A lysine on a helix is the landmark of this site, a positive charge beside a largely hydrophobic surface. The target is an AraC-family transcriptional regulator from Shewanella, possibly just one domain of it, and the binder is a nanobody. Nobody has measured binding here: every structure and outcome is a computer prediction.

Target: MTSDLDFHLFCPKGALSDLVQGIWSVSRPAEADELHAWLHSDAASGLLINLGAPLGYDEQEVPAGVYLLPVNKQTTRVTLPPGALAVGVRFLPGAGRAWMMERFAFEQGREAITPLTYHAELMALAASLRACRGHRQRLSLTYRWLRANQTLNQPLPRVINEVLQALDRPDADMTAFENGVMSQRQIERYFRRYLEMTPKYYQRLMRARQTLQALKLSPLAPLADIALELGFADQAHMTRELKQLIKITPKRYRQLLTQGAG

Starting nanobody: QVQLVQSGGGLVQAGGSLRLSCAASVRSNMPLDLGWYRQAPGKQRELVADITTGGSTNYADSGKGRFTISRDNAKNTVYLQMNRLKPEDTAVYYCHAESTFMFYQHAWGQGTQVTVSS

This is the structural model for those sequences.
């Protein structure tokens, strides 16, 4: 069951990897049916360059153009119609969004896709991408554009990076950061501005993703045991969190893993 | 898109060893979690072993201590070394790849028969 999604990804290394998780290119043949794909909750945002037919982003239609995506707080359904063609950049949480907001976005758009159609540089990039003849060329051109424009070797304050890394653990305690360079209130303001969520919400997202991993790695373990191991109050709490944040129940996820390719 | 090409398998006597190999053919350097599942006739497909991009491993109880999963990240290839094989290890073995980067994607290999004779 490899998806019919014609999705190509390049994960940069070196200096760009401090800003960008991946550069992607996707298409849908003109003769194919529309396809739904699930954009995972990873606390990140990105640049979307739609070169083809209007895309769906949950219930919103996204016509051809250049956009800053909202921070991804939960799994989002993306709809790829026949003739879809798009390129994008997926940033690390906080970092790339800060750069994009300062350079290209006119105002912070919480939970909203923000058009960037007034920026000549981005329109020139889109025009060049339309001239490309395949995913490889689109990825290469986007990569070169990012390298020519990268100014963020240190995209987040060190203390924020330390908080993000610490919050990947389900038992993280925010009080451990009260004695750092930034106060807890300053850390929370930074999160709201650049991740569009609280540190606690970020922690909830990371625990939900870790839960998917635990379900895969321990497929026969009772769900209640997994919930306890990962710091949920009970199995029902774990189920509600996965449904809200990832749009799948623990039981359903396991069924997908054990029923094989369809 | 992820395509998986499996190799290895076959017939072996009880107590013997086999090594399964699976190369993920990707158009990118996509981080992948890789694993091995098996399916005996009339049974559900079950996890045998799994390994994350970072190298963390997990083993099903049925093969723990006898099976070893490893990977070569440069080649996006996963291996399953199976030692001290038993007739109950007889199954079709499937390679599995999964990525949760942006879009959830997974793929299965074509399967390879492992038959352990008593």
């Amino acid at each position: 069951m490899t998806s019919d999604l014609d999705f190509h990804l390049f994960c940069p290394k070196g200096a760009l990897s401090d800003l960008v998780q991946g550069i992607w290119s996707v298409s849908r043949p003109a003769e194919a049916d529309e396809l739904h794909a699930w954009l995972h909750s990873d606390a990140a945002s990105g640049l979307l360059i739609n070169l083809g037919a209007p895309l769906g982003y949950d219930e919103q239609e996204v016509p051809a153009g250049v956009y800053l995506l909202p921070v991804n707080k939960q799994t989002t359904r993306v709809t790829l119609p026949p003739g879809a063609l798009a390129v994008g950049v997926r940033f690390l949480p906080g970092a790339g969004r800060a750069w994009m907001m300062e350079r290209f976005a006119f105002e912070q758009g919480r939970e909203a896709i923000t058009p960037l159609t007034y920026h000549a540089e981005l329109m020139a990039l889109a025009a060049s991408l339309r001239a490309c003849r395949g995913h490889r060329q689109r990825l290469s051109l986007t990569y070169r554009w990012l390298r020519a424009n990268q100014t963020l070797n240190q995209p987040l304050p060190r203390v924020i990076n330390e908080v993000l890394q610490a919050l990947d653990r389900p038992d993280a305690d925010m009080t451990a950061f009260e004695n750092g360079v930034m106060s807890q209130r300053q850390i929370e303001r930074y999160f709201r501005r650049y991740l569009e969520m609280t540190p606690k919400y970020y922690q909830r997202l990371m625990r939900a993703r870790q839960t998917l991993q635990a379900l895969k790695l321990s497929p026969l373990a009772p769900l209640a045991d997994i919930a306890l191991e990962l710091g949920f109050a009970d199995q029902a709490h774990m189920t509600r969190e996965l449904k809200q944040l990832i749009k799948i129940t623990p039981k359903r996820y396991r069924q997908l893993l054990t029923q094989g390719a369809g | 898109q992820v395509q998986l090409v499996q190799s290895g398998g076959g017939l072996v006597q009880a107590g013997g060893s086999l090594r399964l190999s699976c190369a993920a053919s990707v158009r990118s350097n996509m981080p992948l979690d890789l694993g091995w599942y098996r399916q005996a006739p009339g049974k559900q497909r079950e996890l045998v072993a799994d390994i994350t991009t970072g190298g963390s491993t997990n083993y099903a109880d049925s093969g723990k201590g006898r099976f070893t999963i490893s990977r070569d990240n440069a080649k996006n290839t996963v291996y399953l070394q199976m030692n001290r094989l038993k007739p109950e290890d007889t199954a079709v073995y499937y390679c599995h790849a999964e990525s949760t980067f942006m879009f959830y994607q997974h793929a299965w290999g074509q399967g390879t028969q492992v038959t352990v004779s008593s």

Numbering runs sequentially along each chain, with no antibody scheme. That lysine is the target's Lys216, initially salt-bridged to binder Asp33, Asp50 and Glu98. Each round modifies the parent, meaning the best design so far.

Round 1 is Y104W, and the binder is likely far tighter than its parent. In CDR3, Tyr104 rests against target His40 and Tyr253. Tryptophan keeps both, reaches target Met1, Leu212, Ile246 and Ile248, and makes backbone hydrogen bonds with target Thr2 and Trp38. The larger indole presumably fills hydrophobic space that tyrosine leaves empty. The swap carries forward.

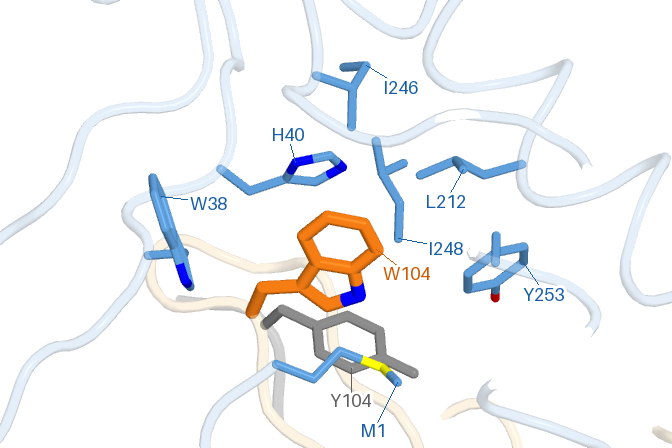
Y104W near target His40, Leu212, Ile246, Ile248 and Tyr253, with the old side chain gray, the new one orange and the target blue. In every panel, a dashed line is a polar contact in that particular model; the discussion ignores those that don't recur across predictions.

Round 2 tries T100E/W104Y, and the predicted verdict on binding is much worse. The parent's CDR3 Thr100 leans on target His40, but the variant cannot be placed reliably, so there are no new contacts to compare. Giving up the indole probably hurts, though the glutamate's share is unknown. The parent stays.

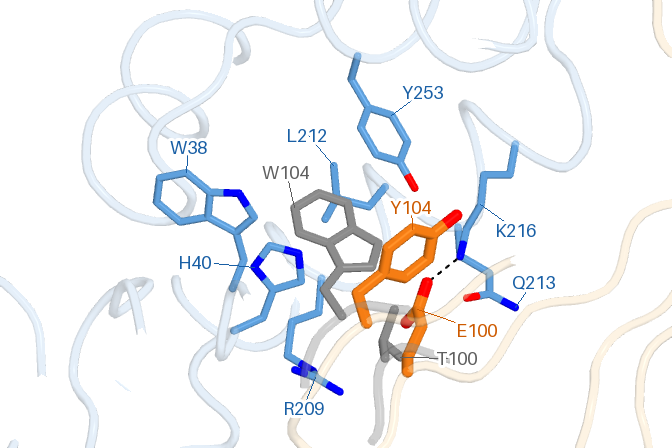
T100E/W104Y with target His40, Arg209, Leu212, Lys216 and Tyr253.

With M102F/H106Q in round 3, the binder likely ranks alongside the parent. Both positions are in CDR3. Phe102 meets the same target residues as methionine (Phe7, Trp24, Leu39 and Arg90) and keeps the backbone hydrogen bond to target His40. Gln106 only skims the target, whereas histidine touches its Met1 and Gly262 and bonds to the Thr2 backbone. Both swaps seem tolerated, unless their effects cancel, and neither is kept.

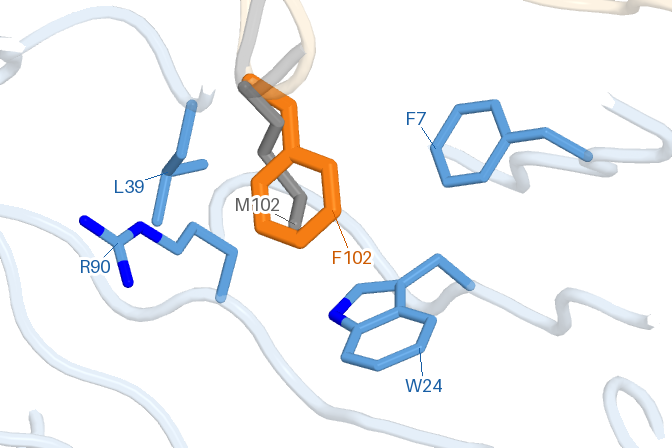
M102F among target Phe7, Trp24, Leu39 and Arg90.

Round 4 tests Q105N, and in silico affinity declines sharply. Gln105 in CDR3 merely brushes target Thr2, Leu5 and Phe7, and the shorter asparagine has no lasting contact. The binder also shifts, with its Asn29 and Pro31 moving onto target Leu9 as its Ser28 leaves. Such faint original contacts hardly explain the loss, so altered loop shape is one guess. The swap is dropped.

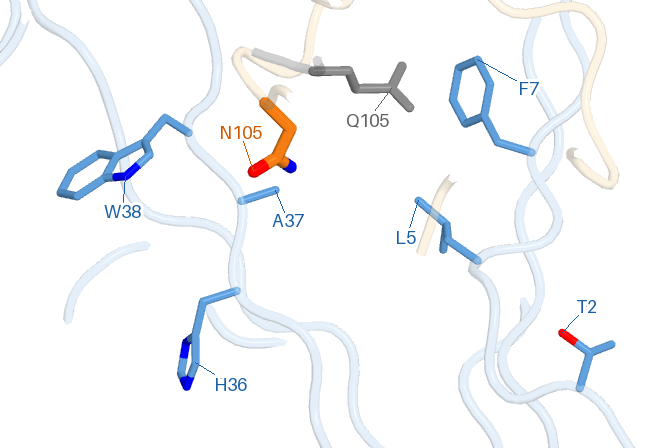
Q105N beside target Thr2, Leu5, Phe7 and Trp38.

Round 5 pairs M30L/T52S, which wins against the parent on predicted affinity. In CDR1, Met30 only grazes target Leu9, while leucine settles against target Phe7. In CDR2, serine gives up threonine's faint contact with target Gln213 and Leu217. Leucine against an aromatic ring is a plausible source of the gain, but neither swap is tested alone. Both enter the parent.

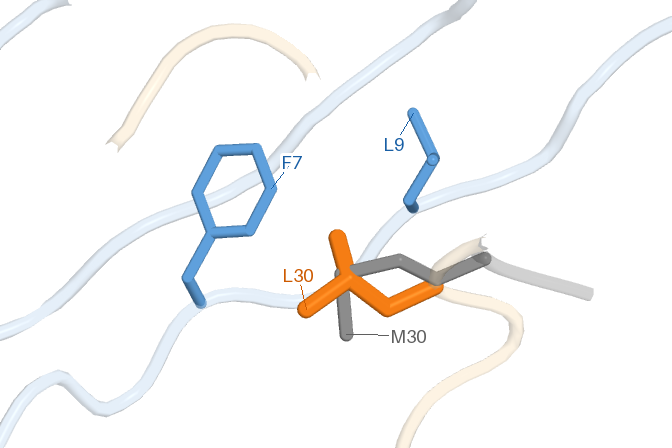
M30L next to target Phe7 and Leu9.

Round 6, R27N, leaves the binder likely on par with the parent. This CDR1 position trades a salt bridge with target Asp6 for contact with target His8, including a backbone hydrogen bond. Either the exchange is even or the salt bridge is worth little, as is common for exposed ones. Arg27 stays.

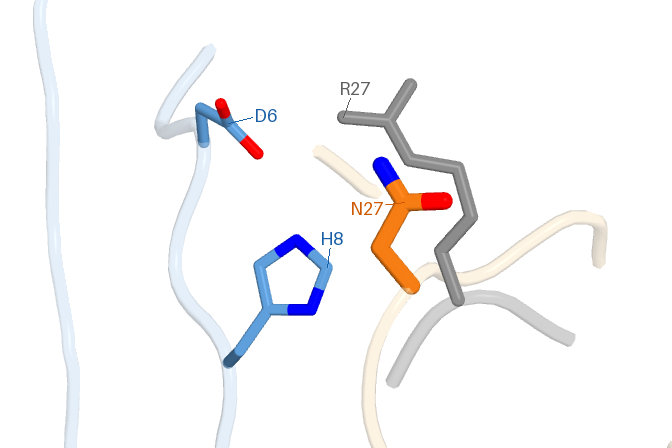
R27N with target Asp6 and His8.

For F101I in round 7, the computed verdict is much weaker binding. Phe101 in CDR3 lies against target Leu9 and Gln21, whereas isoleucine contacts target Phe7 instead. Further away, binder Leu47 loses target Pro219 and binder Asp50 loses target Leu217. A branched side chain apparently cannot replace the flat ring, despite being hydrophobic. Phe101 is retained.

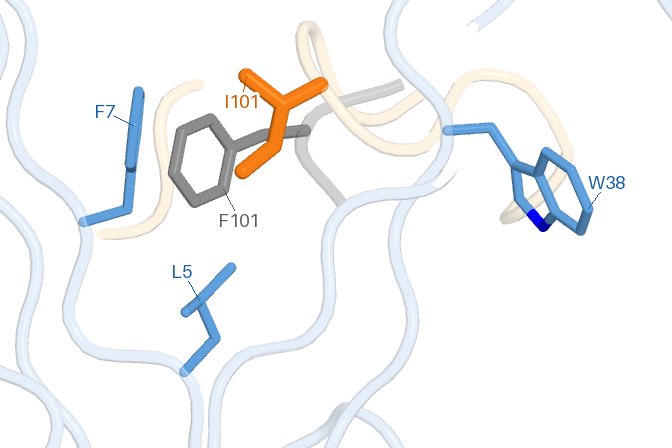
F101I near target Leu5, Phe7 and Trp38, with the parent overlaid on the variant's pose.

With M102F/W104Y in round 8, the binder likely ranks far below the parent. No trustworthy placement emerges for this CDR3 pair. Since Phe102 looks tolerated in round 3, suspicion falls on losing the contacts Trp104 makes with target Leu212, Ile246 and Ile248. That fits round 1, although the combination could matter too. Neither swap is kept.

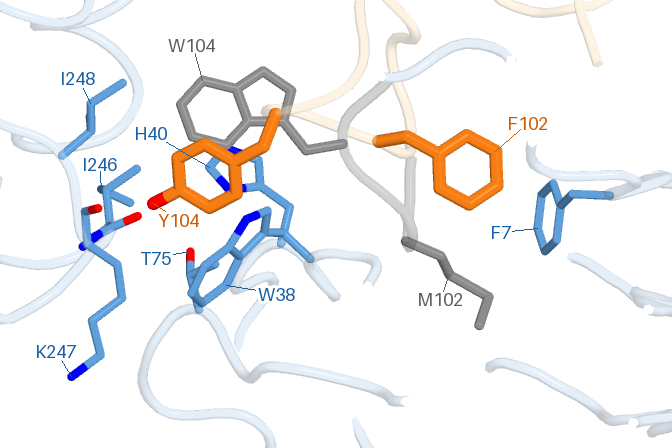
M102F/W104Y overlaid on the parent's pose, near target Phe7, Trp38, His40, Ile246 and Ile248.

Round 9 brings L30Y/F103Y, and in silico affinity falls far below the parent's. In CDR3, Phe103 sits among target Leu5, Phe7, Ala37, Leu39 and Val78, but tyrosine ends up by target Trp38, His40 and Ile246. In CDR1, residue 30 moves from target Phe7 to Leu5. The binder repositions, breaking its Asp33 salt bridge to target Lys216. A hydroxyl may be unwelcome in that greasy pocket, though the bulkier Tyr30 could equally be responsible. The parent stands.

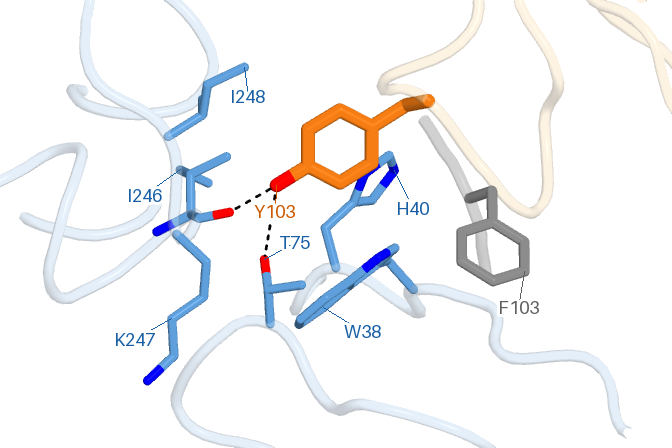
F103Y by target Trp38, His40 and Ile246, with the parent overlaid on the variant's pose.

Round 10 is N29L, which loses heavily to the parent on predicted affinity. Asn29 in CDR1 has only glancing contact with target Leu9, and leucine has equally little with target Phe7. Binder Gln105 also leaves target Leu5. These small changes do not account for the drop; perhaps asparagine helps shape CDR1. It stays in place.

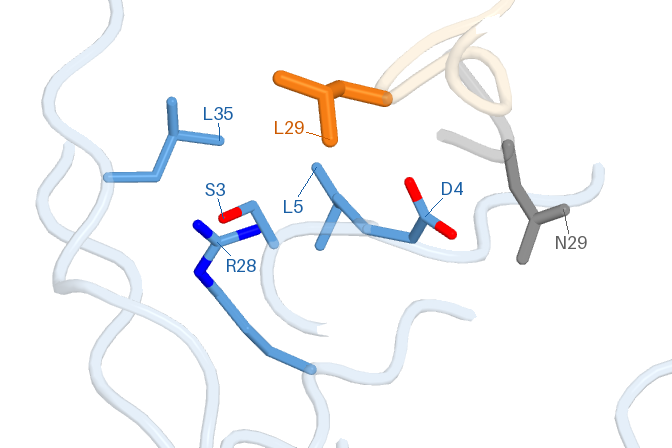
N29L near target Ser3, Asp4 and Leu5, with the parent overlaid on the variant's pose.

Round 11, N58T, gives a binder likely tighter than the parent. In CDR2, Asn58 touches target Leu217 and hydrogen-bonds to its backbone. Threonine keeps the contact without the bond, while binder Thr100 gains a backbone hydrogen bond to target Arg209. Threonine's methyl group may suit the neighboring leucine, or the benefit may come from slightly different seating. Thr58 carries forward.

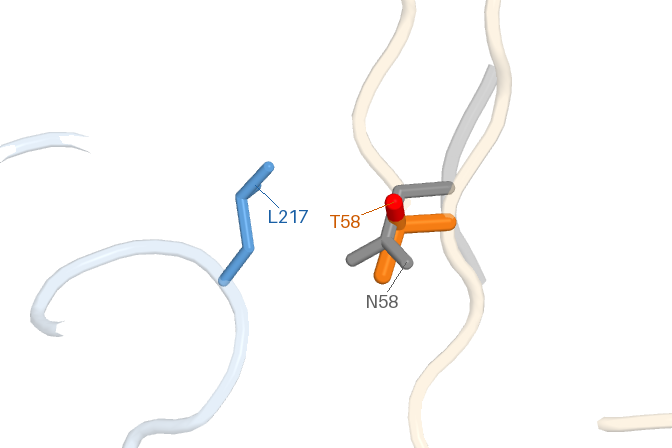
N58T against target Leu217.

For F101T in round 12, the predicted binding verdict is far worse. Threonine still reaches target Leu9 but loses target Gln21. Its CDR3 neighbors suffer too: Met102 loses its backbone bond to target His40, and Trp104 loses target Leu212. This suggests the phenyl ring helps seat the whole loop. The parent is unchanged.

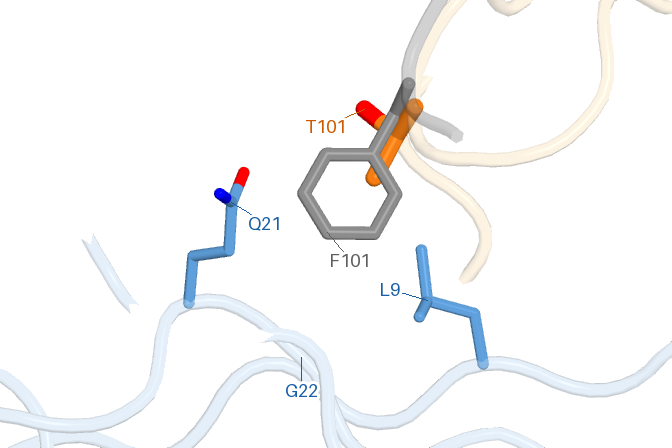
F101T beside target Leu9, Gln21 and Gly22.

With F101E in round 13, the binder likely ranks far below the parent, and its position on the target is uncertain. Glutamate removes the ring from target Leu9 and Gln21 and puts a charge in its place. Burying that charge could be costly, but the missing ring is what all the swaps at this position share. It is discarded.

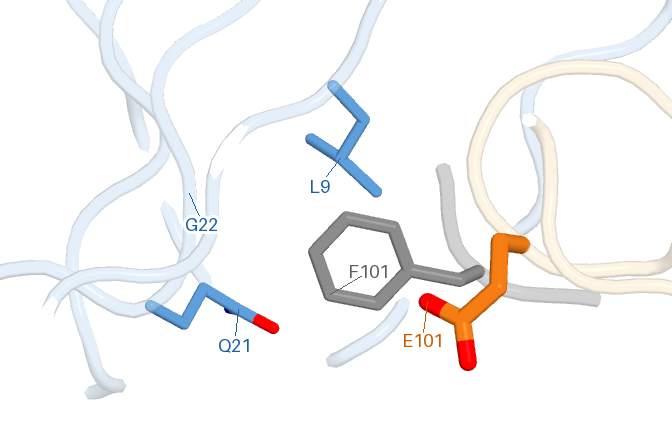
F101E with target Leu9, Gln21 and Gly22.

Round 14 tries Q105Y, and in silico affinity is about level with the parent's. Glutamine now rests on target Leu5, while tyrosine just brushes target Met1. Elsewhere, binder Leu30 picks up target Leu9 and binder Phe101 picks up target Arg90. The Leu5 contact therefore seems dispensable, which makes a simple loss of contact an unlikely explanation for round 4. Gln105 stays.

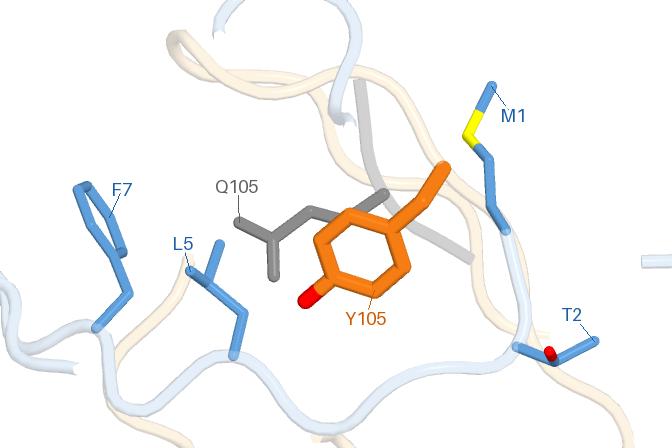
Q105Y near target Met1, Thr2, Leu5 and Phe7.

Round 15 is N29Y, which loses to the parent by a wide margin on computed affinity. Tyrosine reaches target Cys11, where asparagine only skims target Leu9 and Phe10, and binder Thr100 loses its backbone bond to target Arg209. As with leucine, a larger, greasier side chain may disturb CDR1, although the contacts do not establish that. Asn29 is retained.

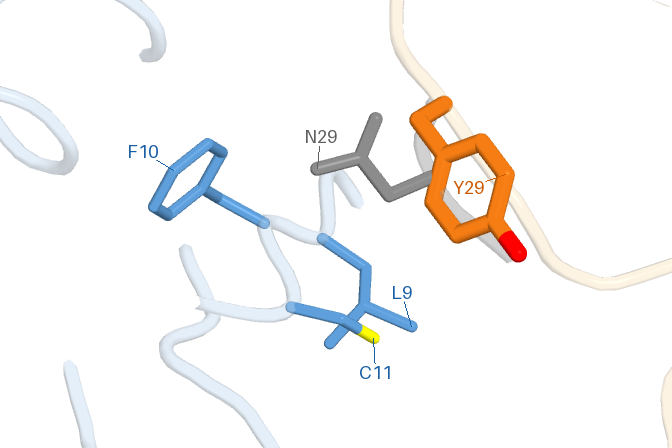
N29Y beside target Leu9, Phe10 and Cys11.

The best design overall is the one from round 11, carrying M30L/T52S/N58T/Y104W. It is predicted to bind far better than the starting nanobody, with a confidently modelled interface.

Final nanobody: QVQLVQSGGGLVQAGGSLRLSCAASVRSNLPLDLGWYRQAPGKQRELVADISTGGSTTYADSGKGRFTISRDNAKNTVYLQMNRLKPEDTAVYYCHAESTFMFWQHAWGQGTQVTVSS

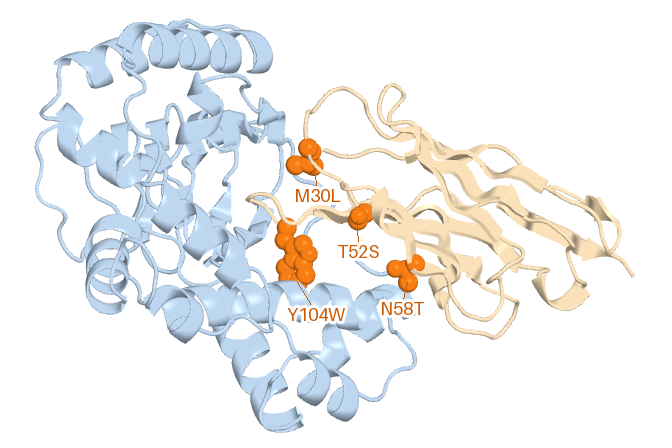
The final complex, with the target pale blue, the binder pale orange and side chains that differ from the start as orange spheres.

For this target, the predictions favor a hydrophobic CDR3 core. That means tryptophan at binder position 104 against target Leu212, Ile246, Ile248 and Tyr253, phenylalanine at 101 over target Leu9 and Gln21, and probably phenylalanine at 103 in the pocket lined by target Phe7, Leu39 and Val78. Position 102 appears to accept methionine or phenylalanine. Around that core, they favor Thr58 beside target Leu217 and Leu30 beside target Phe7, the latter introduced together with Ser52. Binder Asp33 and Glu98 still pair with target Lys216, though neither is varied.

Binder positions 27 and 106 look more forgiving. The predictions argue against returning to tyrosine at 104, replacing the ring at 101 with a branched or charged side chain, and installing tyrosines at 30 and 103 together. They also disfavor leucine or tyrosine at 29 and asparagine at 105, so light contact with the target does not make a position free to change.